# Fitting a minibinder to a CerR family protein

The surface this binder covers is mostly helical, with aliphatic and aromatic side chains bordered by charged ones. It belongs to the target, a CerR family C-terminal domain-containing protein from Xanthobacter.

Target sequence: MADVTLSAIPYHFGGKRELYMEAAREIADYAHVRVGALCAILDDPAIASPEERLEKALTGYLRVLLDDAEPCTWASFFARCAYDNDEAFQLIHDQAIAPFQEKLVAAVRMIAPASINDESVRLRVTAIVTGIAGFRLLRGILLRGMDWTEFKSAHMAKVDALIHGLTRSDLLTGTP

Starting binder, 63 residues: SFDRRIKRAYREMLRNGATEEEFLDFLLDEFRRNGNSPENKRIILKYYIKFIDYFGERPRFLQ

Here is the predicted structure of the unmutated complex.
Amino acid sequence: MADVTLSAIPYHFGGKRELYMEAAREIADYAHVRVGALCAILDDPAIASPEERLEKALTGYLRVLLDDAEPCTWASFFARCAYDNDEAFQLIHDQAIAPFQEKLVAAVRMIAPASINDESVRLRVTAIVTGIAGFRLLRGILLRGMDWTEFKSAHMAKVDALIHGLTRSDLLTGTP
Amino acid sequence: SFDRRIKRAYREMLRNGATEEEFLDFLLDEFRRNGNSPENKRIILKYYIKFIDYFGERPRFLQ
């Protein structure tokens, strides 16, 4: 074992990990606040239609992911954490993703027929949450698949219309 | 401003051919000195993520 490499290794690996985990915490804190607002939509008694609450929460989720106030590089960092499924992603998941996902599961459960089992409801929610996340985090798949040069506000309106239809369709909330 | 100072230092280091280790040491020093301010922390972490992208290890699934 080389002594000179021992003296350098803990500092640099600790510092690299320190900044990595701090970036993850910053994303988790930011997302936690924004997710809280989305969860409030799902619980909002002023929105009588559960389909409307679900639609507004999902379109709001798309806006959280596409917020121009956040640098594009945060999306790449989040995608790396999500793919690695590491300690950083566990932090982000537990603070932001899981609370929102559980609220969405409950919301879909309220609309979906009892004949659809809980695992199927959870799978549908997981698929749509992951799919919407892909519009930011898997940009190459989106752009090449749609033959778009960029993702614009006109395209966002098309995604909004898709979300509107899904929340009222058997695919998400009914019997397929 | 703090953002301008960090941006200027980061660009100068890129121009001068700073090593990956030198960038990390700079950002870690700034984080330890100025990271108590939420705004300054966010700025430092912005440049940390730019540093990762610039010197970029491929995601593990590409390695």

All structures and outcomes here are computed predictions, not measurements. Each trial makes one or more swaps in the running best, which at first is the starting binder. Target residues are always marked as such, and all others are the binder's.

## The contact faces of the second and third helices

Trial 1 puts asparagine in place of Arg42, a third-helix residue that forms a salt bridge with target Glu70. Is this swap affinity-enhancing, affinity-reducing or affinity-neutral?

Prediction: Affinity-reducing. The variant cannot be placed reliably on the target. A short, neutral amide cannot form the salt bridge, which may explain the loss. The starting binder stays.

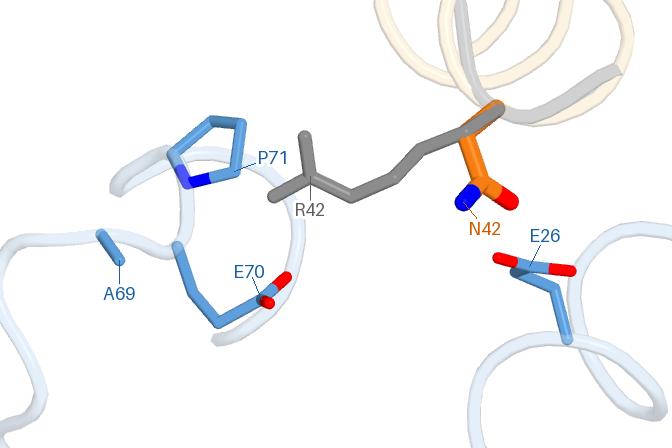
Asparagine in place of Arg42, laid onto the earlier pose near target Glu26 and Glu70, with the old side chain gray, the new one orange and target residues blue. Each close-up shows one of several predicted models, with close polar atoms joined by dashes; the description keeps to bonds found in a majority of the models.

Trial 2 puts methionine in place of Leu27, which grazes target Leu19 from the second helix. Would this tighten or loosen the grip on the target?

Prediction: Neither, likely. Methionine also only grazes target Leu19. The pose shifts, bringing Ile49 against target Ala23 and taking Lys46 off target Pro71. Position 27 seems too peripheral for this swap to matter, and it is not kept.

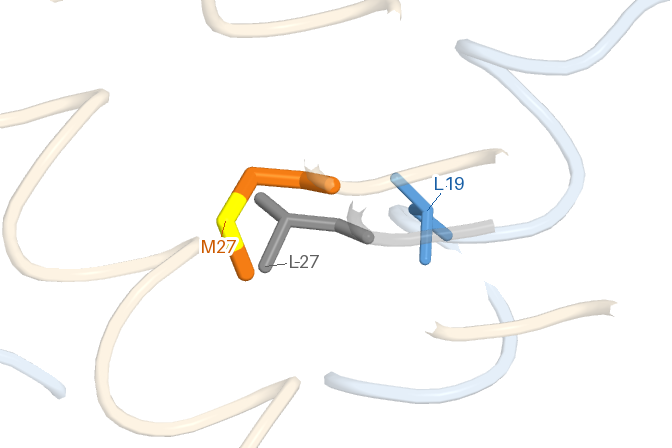
Methionine in place of Leu27, beside target Leu19.

Trial 3 puts phenylalanine in place of Ile49 and tyrosine in place of Glu57. Ile49, on the third helix, rests against target Thr73, Trp74 and Phe77, while Glu57, in the following loop, just reaches target Arg80. Is complex formation favoured or disfavoured?

Prediction: Favoured. Phe49 sits among target Ala23, Ile27, Trp74 and Phe77, Tyr57 meets target Ser76, and Tyr48 gains target Phe77. Fuller hydrophobic packing plausibly outweighs the salt bridges lost from Arg32 to target Glu18 and from Lys41 to target Glu26. Neither swap can be credited alone, and both enter the running best.

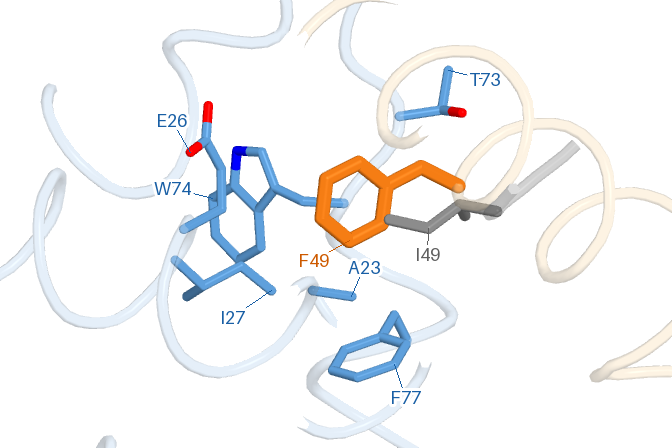
Phenylalanine in place of Ile49, among target Ala23, Ile27, Trp74 and Phe77.

Trial 4 puts phenylalanine in place of Lys46, isoleucine in place of Tyr48 and methionine in place of Ile52, all on the third helix. Lys46 touches target Pro71; Tyr48 covers target Leu19, Tyr20, Ala23 and Phe77; Ile52 meets target Ser76 and Phe77. Is this variant going to bind worse?

Prediction: Yes, far worse. No dependable pose emerges, and the swaps are dropped. Losing the broad ring of Tyr48 is a plausible cause, though the other changes may contribute.

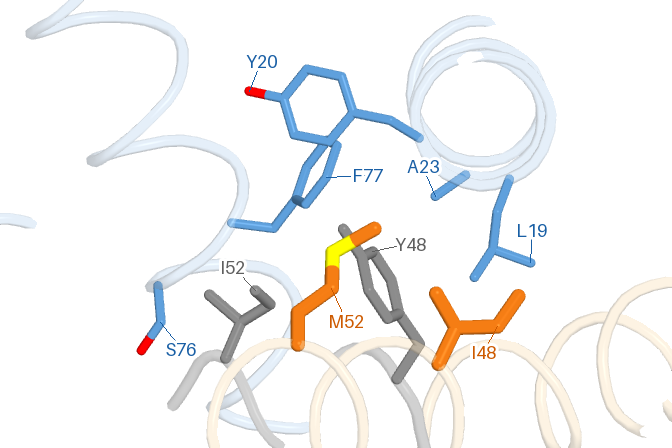
Isoleucine in place of Tyr48 and methionine in place of Ile52, near target Leu19, Tyr20 and Phe77.

Trial 5 puts asparagine in place of Asp53, a third-helix residue that touches target Thr73 and hydrogen-bonds to target Ser76. Is this an improvement over the running best?

Prediction: No, it's a step backward. Asparagine keeps both contacts and adds a hydrogen bond to the backbone of target Thr73, while Ile52 loses target Phe77. The lost charge or packing may count for more than the added bond. Asp53 stays.

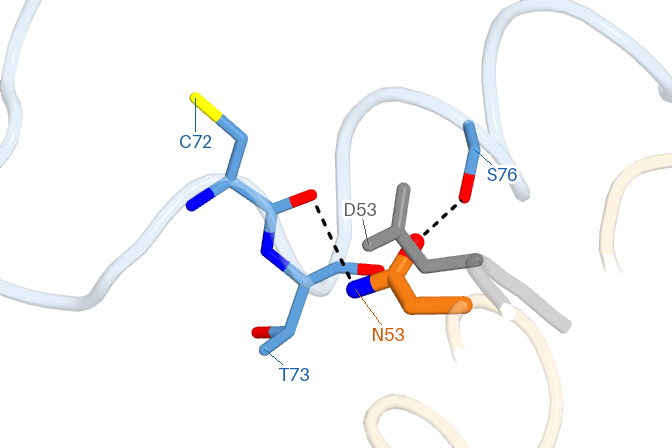
Asparagine in place of Asp53, near target Thr73 and Ser76.

Trial 6 puts methionine in place of Phe31 and phenylalanine in place of Lys50. Phe31, on the second helix, lies against target Glu18, Leu19 and Glu22; Lys50, on the third, brushes target Glu70 and Thr73. Is the pair affinity-enhancing, affinity-reducing or affinity-neutral?

Prediction: Affinity-reducing. Met31 holds only target Leu19, and Phe50 finds no lasting partner. The pose shifts, bringing Leu28 and Arg32 to target Glu18. Methionine probably covers this patch less well than a ring, but its effect is not isolated. Neither swap is kept.

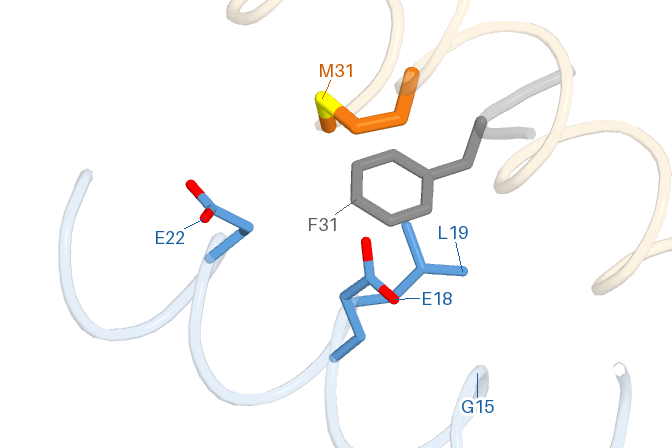
Methionine in place of Phe31, near target Glu18, Leu19 and Glu22.

Trial 7 puts tyrosine in place of Leu45, arginine in place of Lys46 and glycine in place of Phe49. Along the third helix, Leu45 contacts target Glu22, Ala23 and Glu26, Lys46 meets target Pro71, and Phe49 fills the patch around target Trp74. Would these swaps tighten or loosen the grip?

Prediction: Loosen it, greatly. The variant has no trustworthy placement and is set aside. Glycine removes the ring and tends to destabilise helices, while tyrosine may crowd position 45; either could contribute.

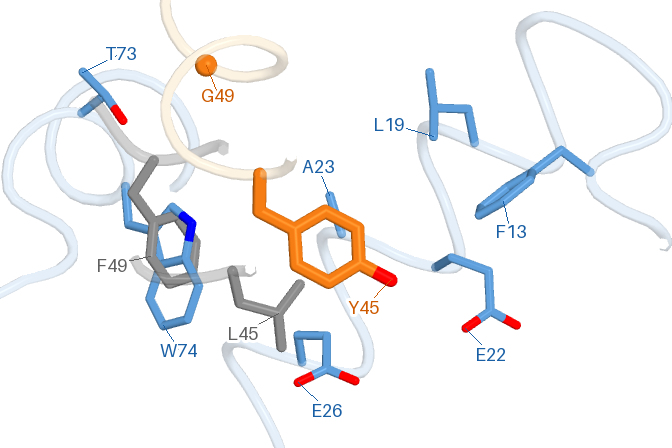
Tyrosine in place of Leu45 and glycine in place of Phe49, near target Glu22, Ala23 and Trp74.

## Around target Leu19 and Glu22, and across to Trp74

Trial 8 puts tyrosine in place of Lys41 and alanine in place of Lys46. On the third helix, Lys41 now forms a salt bridge with target Glu22, and Lys46 leans on target Pro71. Is complex formation favoured or disfavoured?

Prediction: Strongly disfavoured. Tyr41 touches target Tyr11 and Phe13 and hydrogen-bonds to target Glu22, while Ala46 makes no stable contact. The binder shifts and gains contacts elsewhere, but Phe31 loses its whole patch. The gains apparently fail to repay the losses, so both lysines stay.

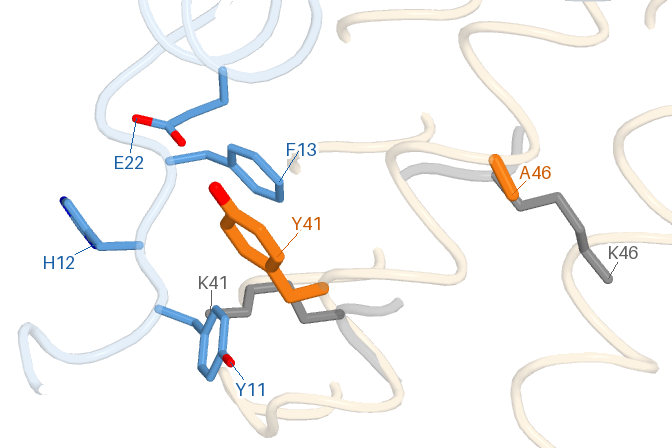
Tyrosine in place of Lys41 and alanine in place of Lys46, with the old binder laid onto the new pose near target Tyr11, Phe13 and Glu22.

Trial 9 puts isoleucine in place of Leu27, tyrosine in place of Phe31 and asparagine in place of Arg42. Phe31 covers target Glu18, Leu19 and Glu22, Leu27 skims target Leu19, and Arg42 now only skims target Glu26. Is this variant going to bind worse?

Prediction: Yes, worse. All three positions keep their contacts, and Phe61 gains one with target Tyr83. The contacts do not explain the decline, and the swaps are discarded.

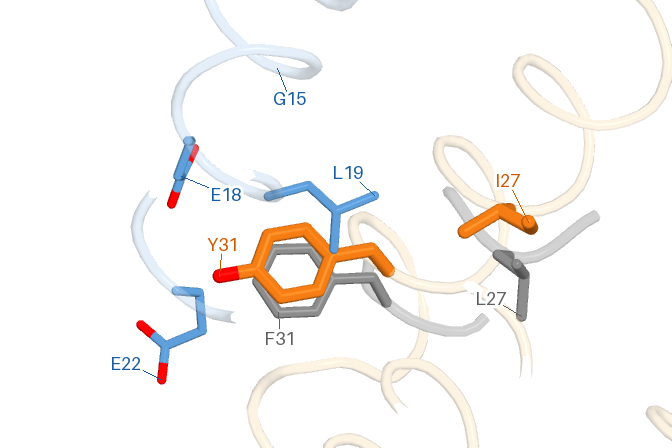
Tyrosine in place of Phe31 and isoleucine in place of Leu27, near target Glu18, Leu19 and Glu22.

Trial 10 puts isoleucine in place of Leu28, which rests on target Gly15, Lys16 and Leu19 from the second helix. Is this an improvement over the running best?

Prediction: No, it's on par. Isoleucine keeps target Gly15 and Lys16 but loses target Leu19. A similarly sized hydrophobic side chain seems sufficient here. Leu28 stays.

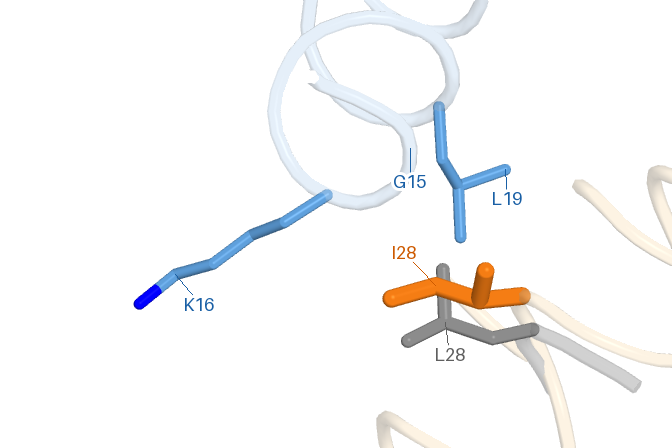
Isoleucine in place of Leu28, near target Gly15, Lys16 and Leu19.

Trial 11 again puts isoleucine in place of Leu28, now with isoleucine in place of Phe49 and glutamate in place of Tyr57. Phe49 contacts target Ala23, Ile27, Trp74 and Phe77, and Tyr57 touches target Ser76. Is the set affinity-enhancing, affinity-reducing or affinity-neutral?

Prediction: Affinity-reducing. Ile28 again loses target Leu19, Ile49 reaches only target Thr73 and Trp74, and Glu57 has no consistent partner. Since Ile28 alone is about neutral, undoing trial 3 is the likely cause. Nothing is carried forward.

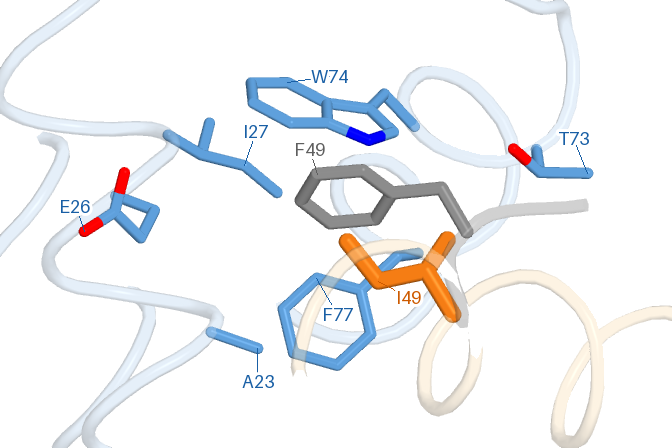
Isoleucine in place of Phe49, near target Ala23, Ile27, Thr73 and Trp74.

Trial 12 puts tyrosine in place of Leu28 and proline in place of Lys41. Leu28 lies on target Gly15, Lys16 and Leu19, and Lys41 pairs with target Glu22. Would this tighten or loosen the grip?

Prediction: Loosen it, by a lot. Tyr28 touches only target Gly15, and Pro41 loses the salt bridge, although Asp25 gains target Lys16 and Pro59 gains target Arg80. The ring may fit poorly, and proline may disturb the third helix. Both swaps are dropped.

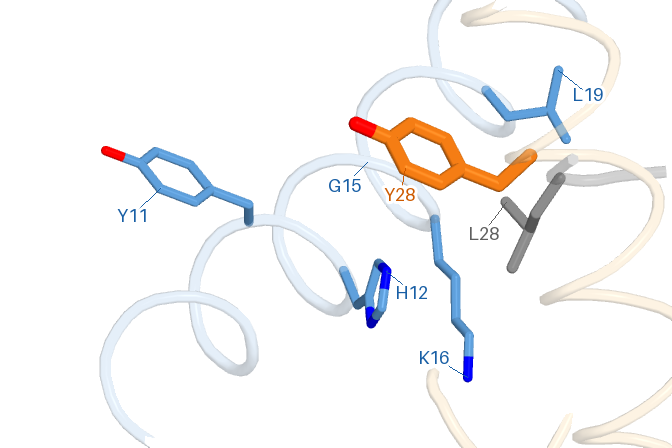
Tyrosine in place of Leu28, near target Gly15, Lys16 and Leu19.

Trial 13 puts asparagine in place of Phe49, arginine in place of Lys50 and valine in place of Tyr57. Phe49 occupies the patch around target Trp74, Lys50 brushes target Glu70 and Thr73, and Tyr57 meets target Ser76. Is complex formation favoured or disfavoured?

Prediction: Strongly disfavoured. No reliable arrangement of the complex appears. A small polar amide probably suits the hydrophobic patch poorly, though the three effects cannot be separated. The running best stands.

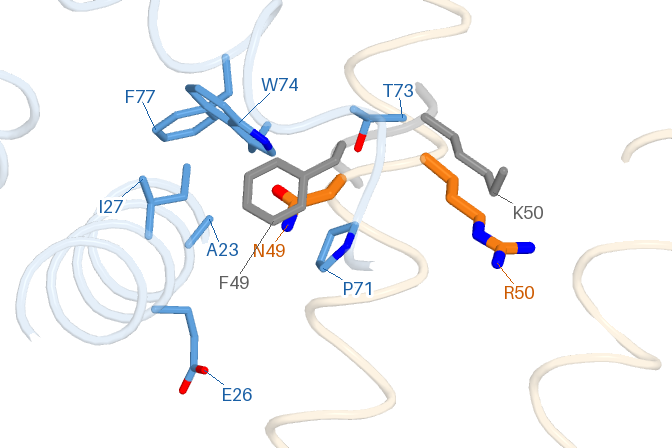
Asparagine in place of Phe49 and arginine in place of Lys50, near target Ile27, Thr73, Trp74 and Phe77.

## The binder's loops and the rim of the interface

Trial 14 puts glutamate in place of Phe61, which lies in the C-terminal loop without a persistent target contact. Is this variant going to bind worse?

Prediction: No, better. Glu61 has no persistent contact either, so the contacts leave the gain unexplained. Glutamate may simply suit an exposed position better than a hydrophobic ring does. It joins the running best.

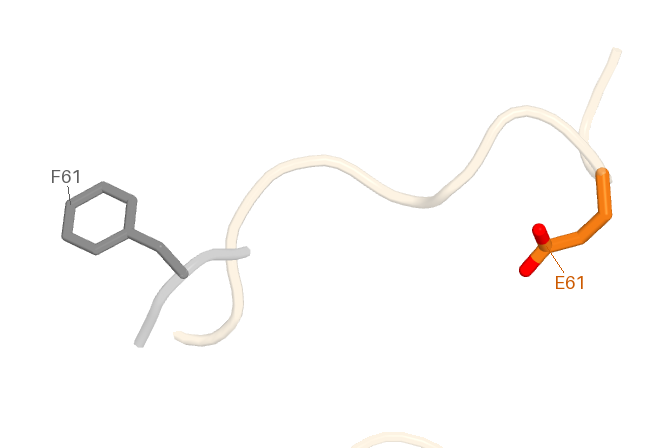
Glutamate in place of Phe61, with the old binder laid onto the new pose and no target residue near enough to draw.

Trial 15 puts alanine in place of Leu24, arginine in place of Asn36 and asparagine in place of Ser37. Leu24, on the second helix, touches target Lys16; the other two sit in the following loop with no regular target partner. Is this an improvement over the running best?

Prediction: Yes, a large improvement. Ala24 still touches target Lys16, Arg36 grazes target Tyr11, and Asn37 remains unengaged. Asp25 gains a salt bridge with target Lys16, Phe31 meets target Phe13, and Arg32 hydrogen-bonds to the backbone of target Gly14. Some packing against target Glu18, Glu22 and Phe77 is lost. The smaller alanine may let the helix settle closer, but no swap is tested alone. All three are carried forward.

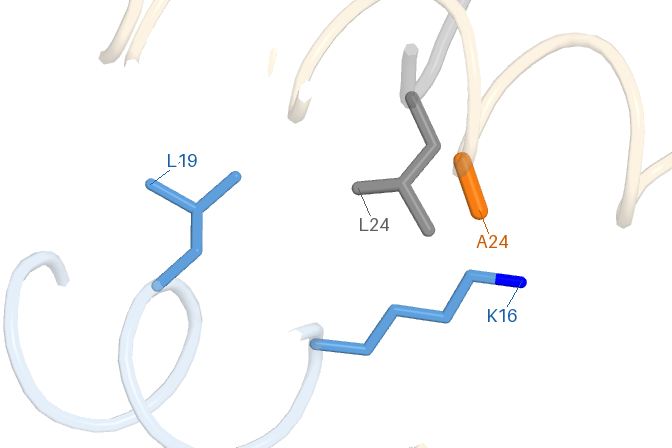
Alanine in place of Leu24, near target Lys16 and Leu19.

Trial 16 puts histidine in place of Asp53, which hydrogen-bonds to target Ser76. Is this affinity-enhancing, affinity-reducing or affinity-neutral?

Prediction: Sharply affinity-reducing. Histidine keeps the bond and presses against target Ser76, but Phe31 loses target Phe13, Ile52 loses target Tyr20, and Tyr48 loses its bond to that tyrosine's backbone. As with asparagine, a hydrogen bond alone seems insufficient. Asp53 stays.

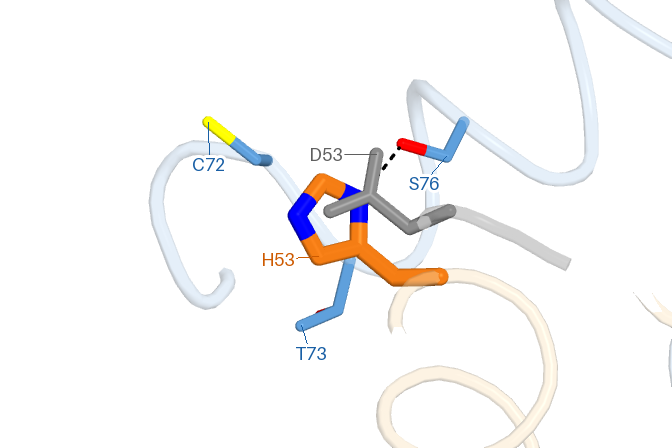
Histidine in place of Asp53, near target Thr73 and Ser76.

Trial 17 puts serine in place of Asp53, the same partner of target Ser76. Would this tighten or loosen the grip?

Prediction: Loosen it, severely. Serine scarcely reaches target Thr73 and Ser76. Contacts appear with target Thr73 and Arg80 elsewhere, but others with target Phe13 and Tyr20 vanish. All three replacements lack aspartate's negative charge, suggesting that it matters even without a visible salt bridge. The swap is dropped.

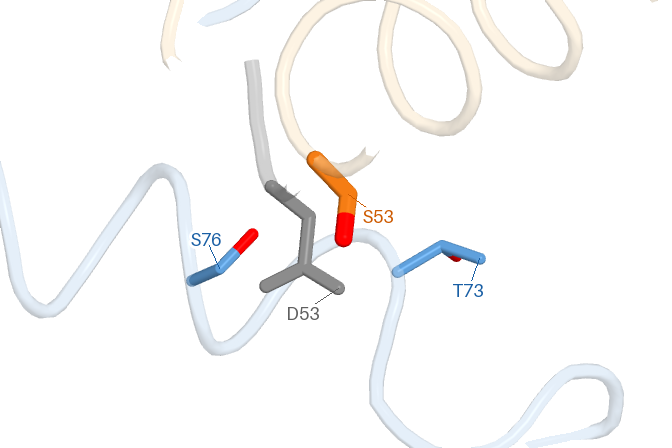
Serine in place of Asp53, near target Thr73 and Ser76.

Trial 18 puts glutamine in place of Arg58, a loop residue forming salt bridges with target Asp84 and Asp86. Is complex formation favoured or disfavoured?

Prediction: Strongly disfavoured. Gln58 holds no lasting contact, and the pose shifts, trading contacts with target Phe13, Gly14 and Leu19 for others with target Glu18 and Glu22. The positive charge probably anchors this loop to the acidic pair. Arg58 stays.

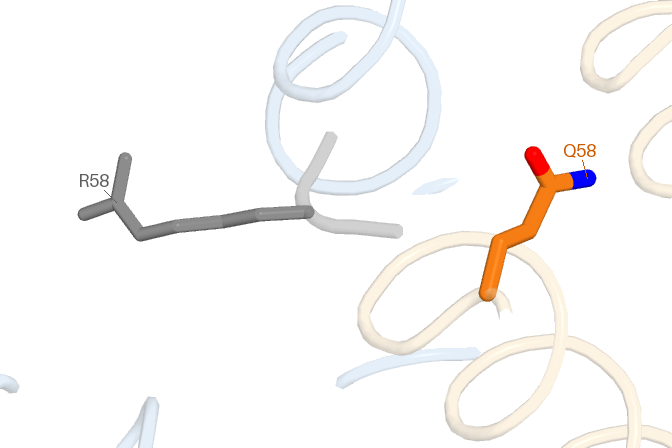
Glutamine in place of Arg58, with the old binder laid onto the new pose and no target residue near enough to draw.

## The whole interface

The overall best design comes from trial 15 and is predicted to bind far better than the start, with a confidently modelled interface. Its new residues are Ala24, Arg36, Asn37, Phe49, Tyr57 and Glu61.

Final sequence: SFDRRIKRAYREMLRNGATEEEFADFLLDEFRRNGRNPENKRIILKYYFKFIDYFGYRPRELQ

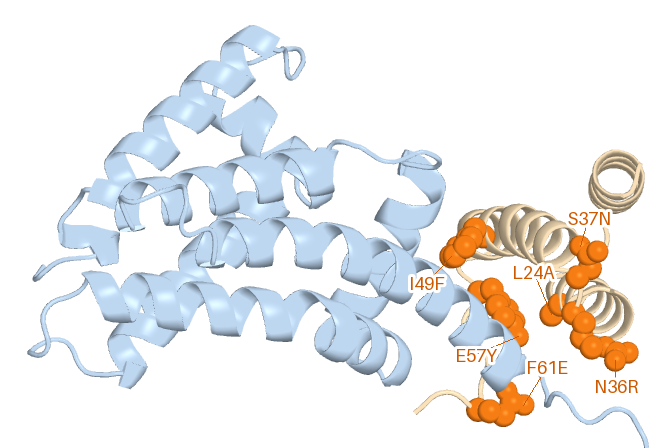
The final complex, with the target pale blue, the binder pale orange and side chains that differ from the start as orange spheres.

The predictions favour a hydrophobic centre: an aromatic ring at position 49 against target Ala23, Ile27, Trp74 and Phe77, flanked by Leu45, Tyr48 and Ile52. On the second helix, they favour leucine or isoleucine at 28 and phenylalanine at 31. Alanine at 24 and tyrosine at 57 are supported only alongside their companion swaps.

Around that centre, the predictions favour charged side chains: Asp53 at target Ser76, Arg58 at target Asp84 and Asp86, and Glu61, which ends up against target Arg17. The best model also pairs Lys41 with target Glu22, and Glu21 and Asp25 with target Lys16.

The clearest predicted changes to avoid are removing the charge at 53 or 58, or at 42 while it forms a salt bridge. Combined swaps also caution against shrinking the rings at 48 and 49 and against tyrosine or proline at 41.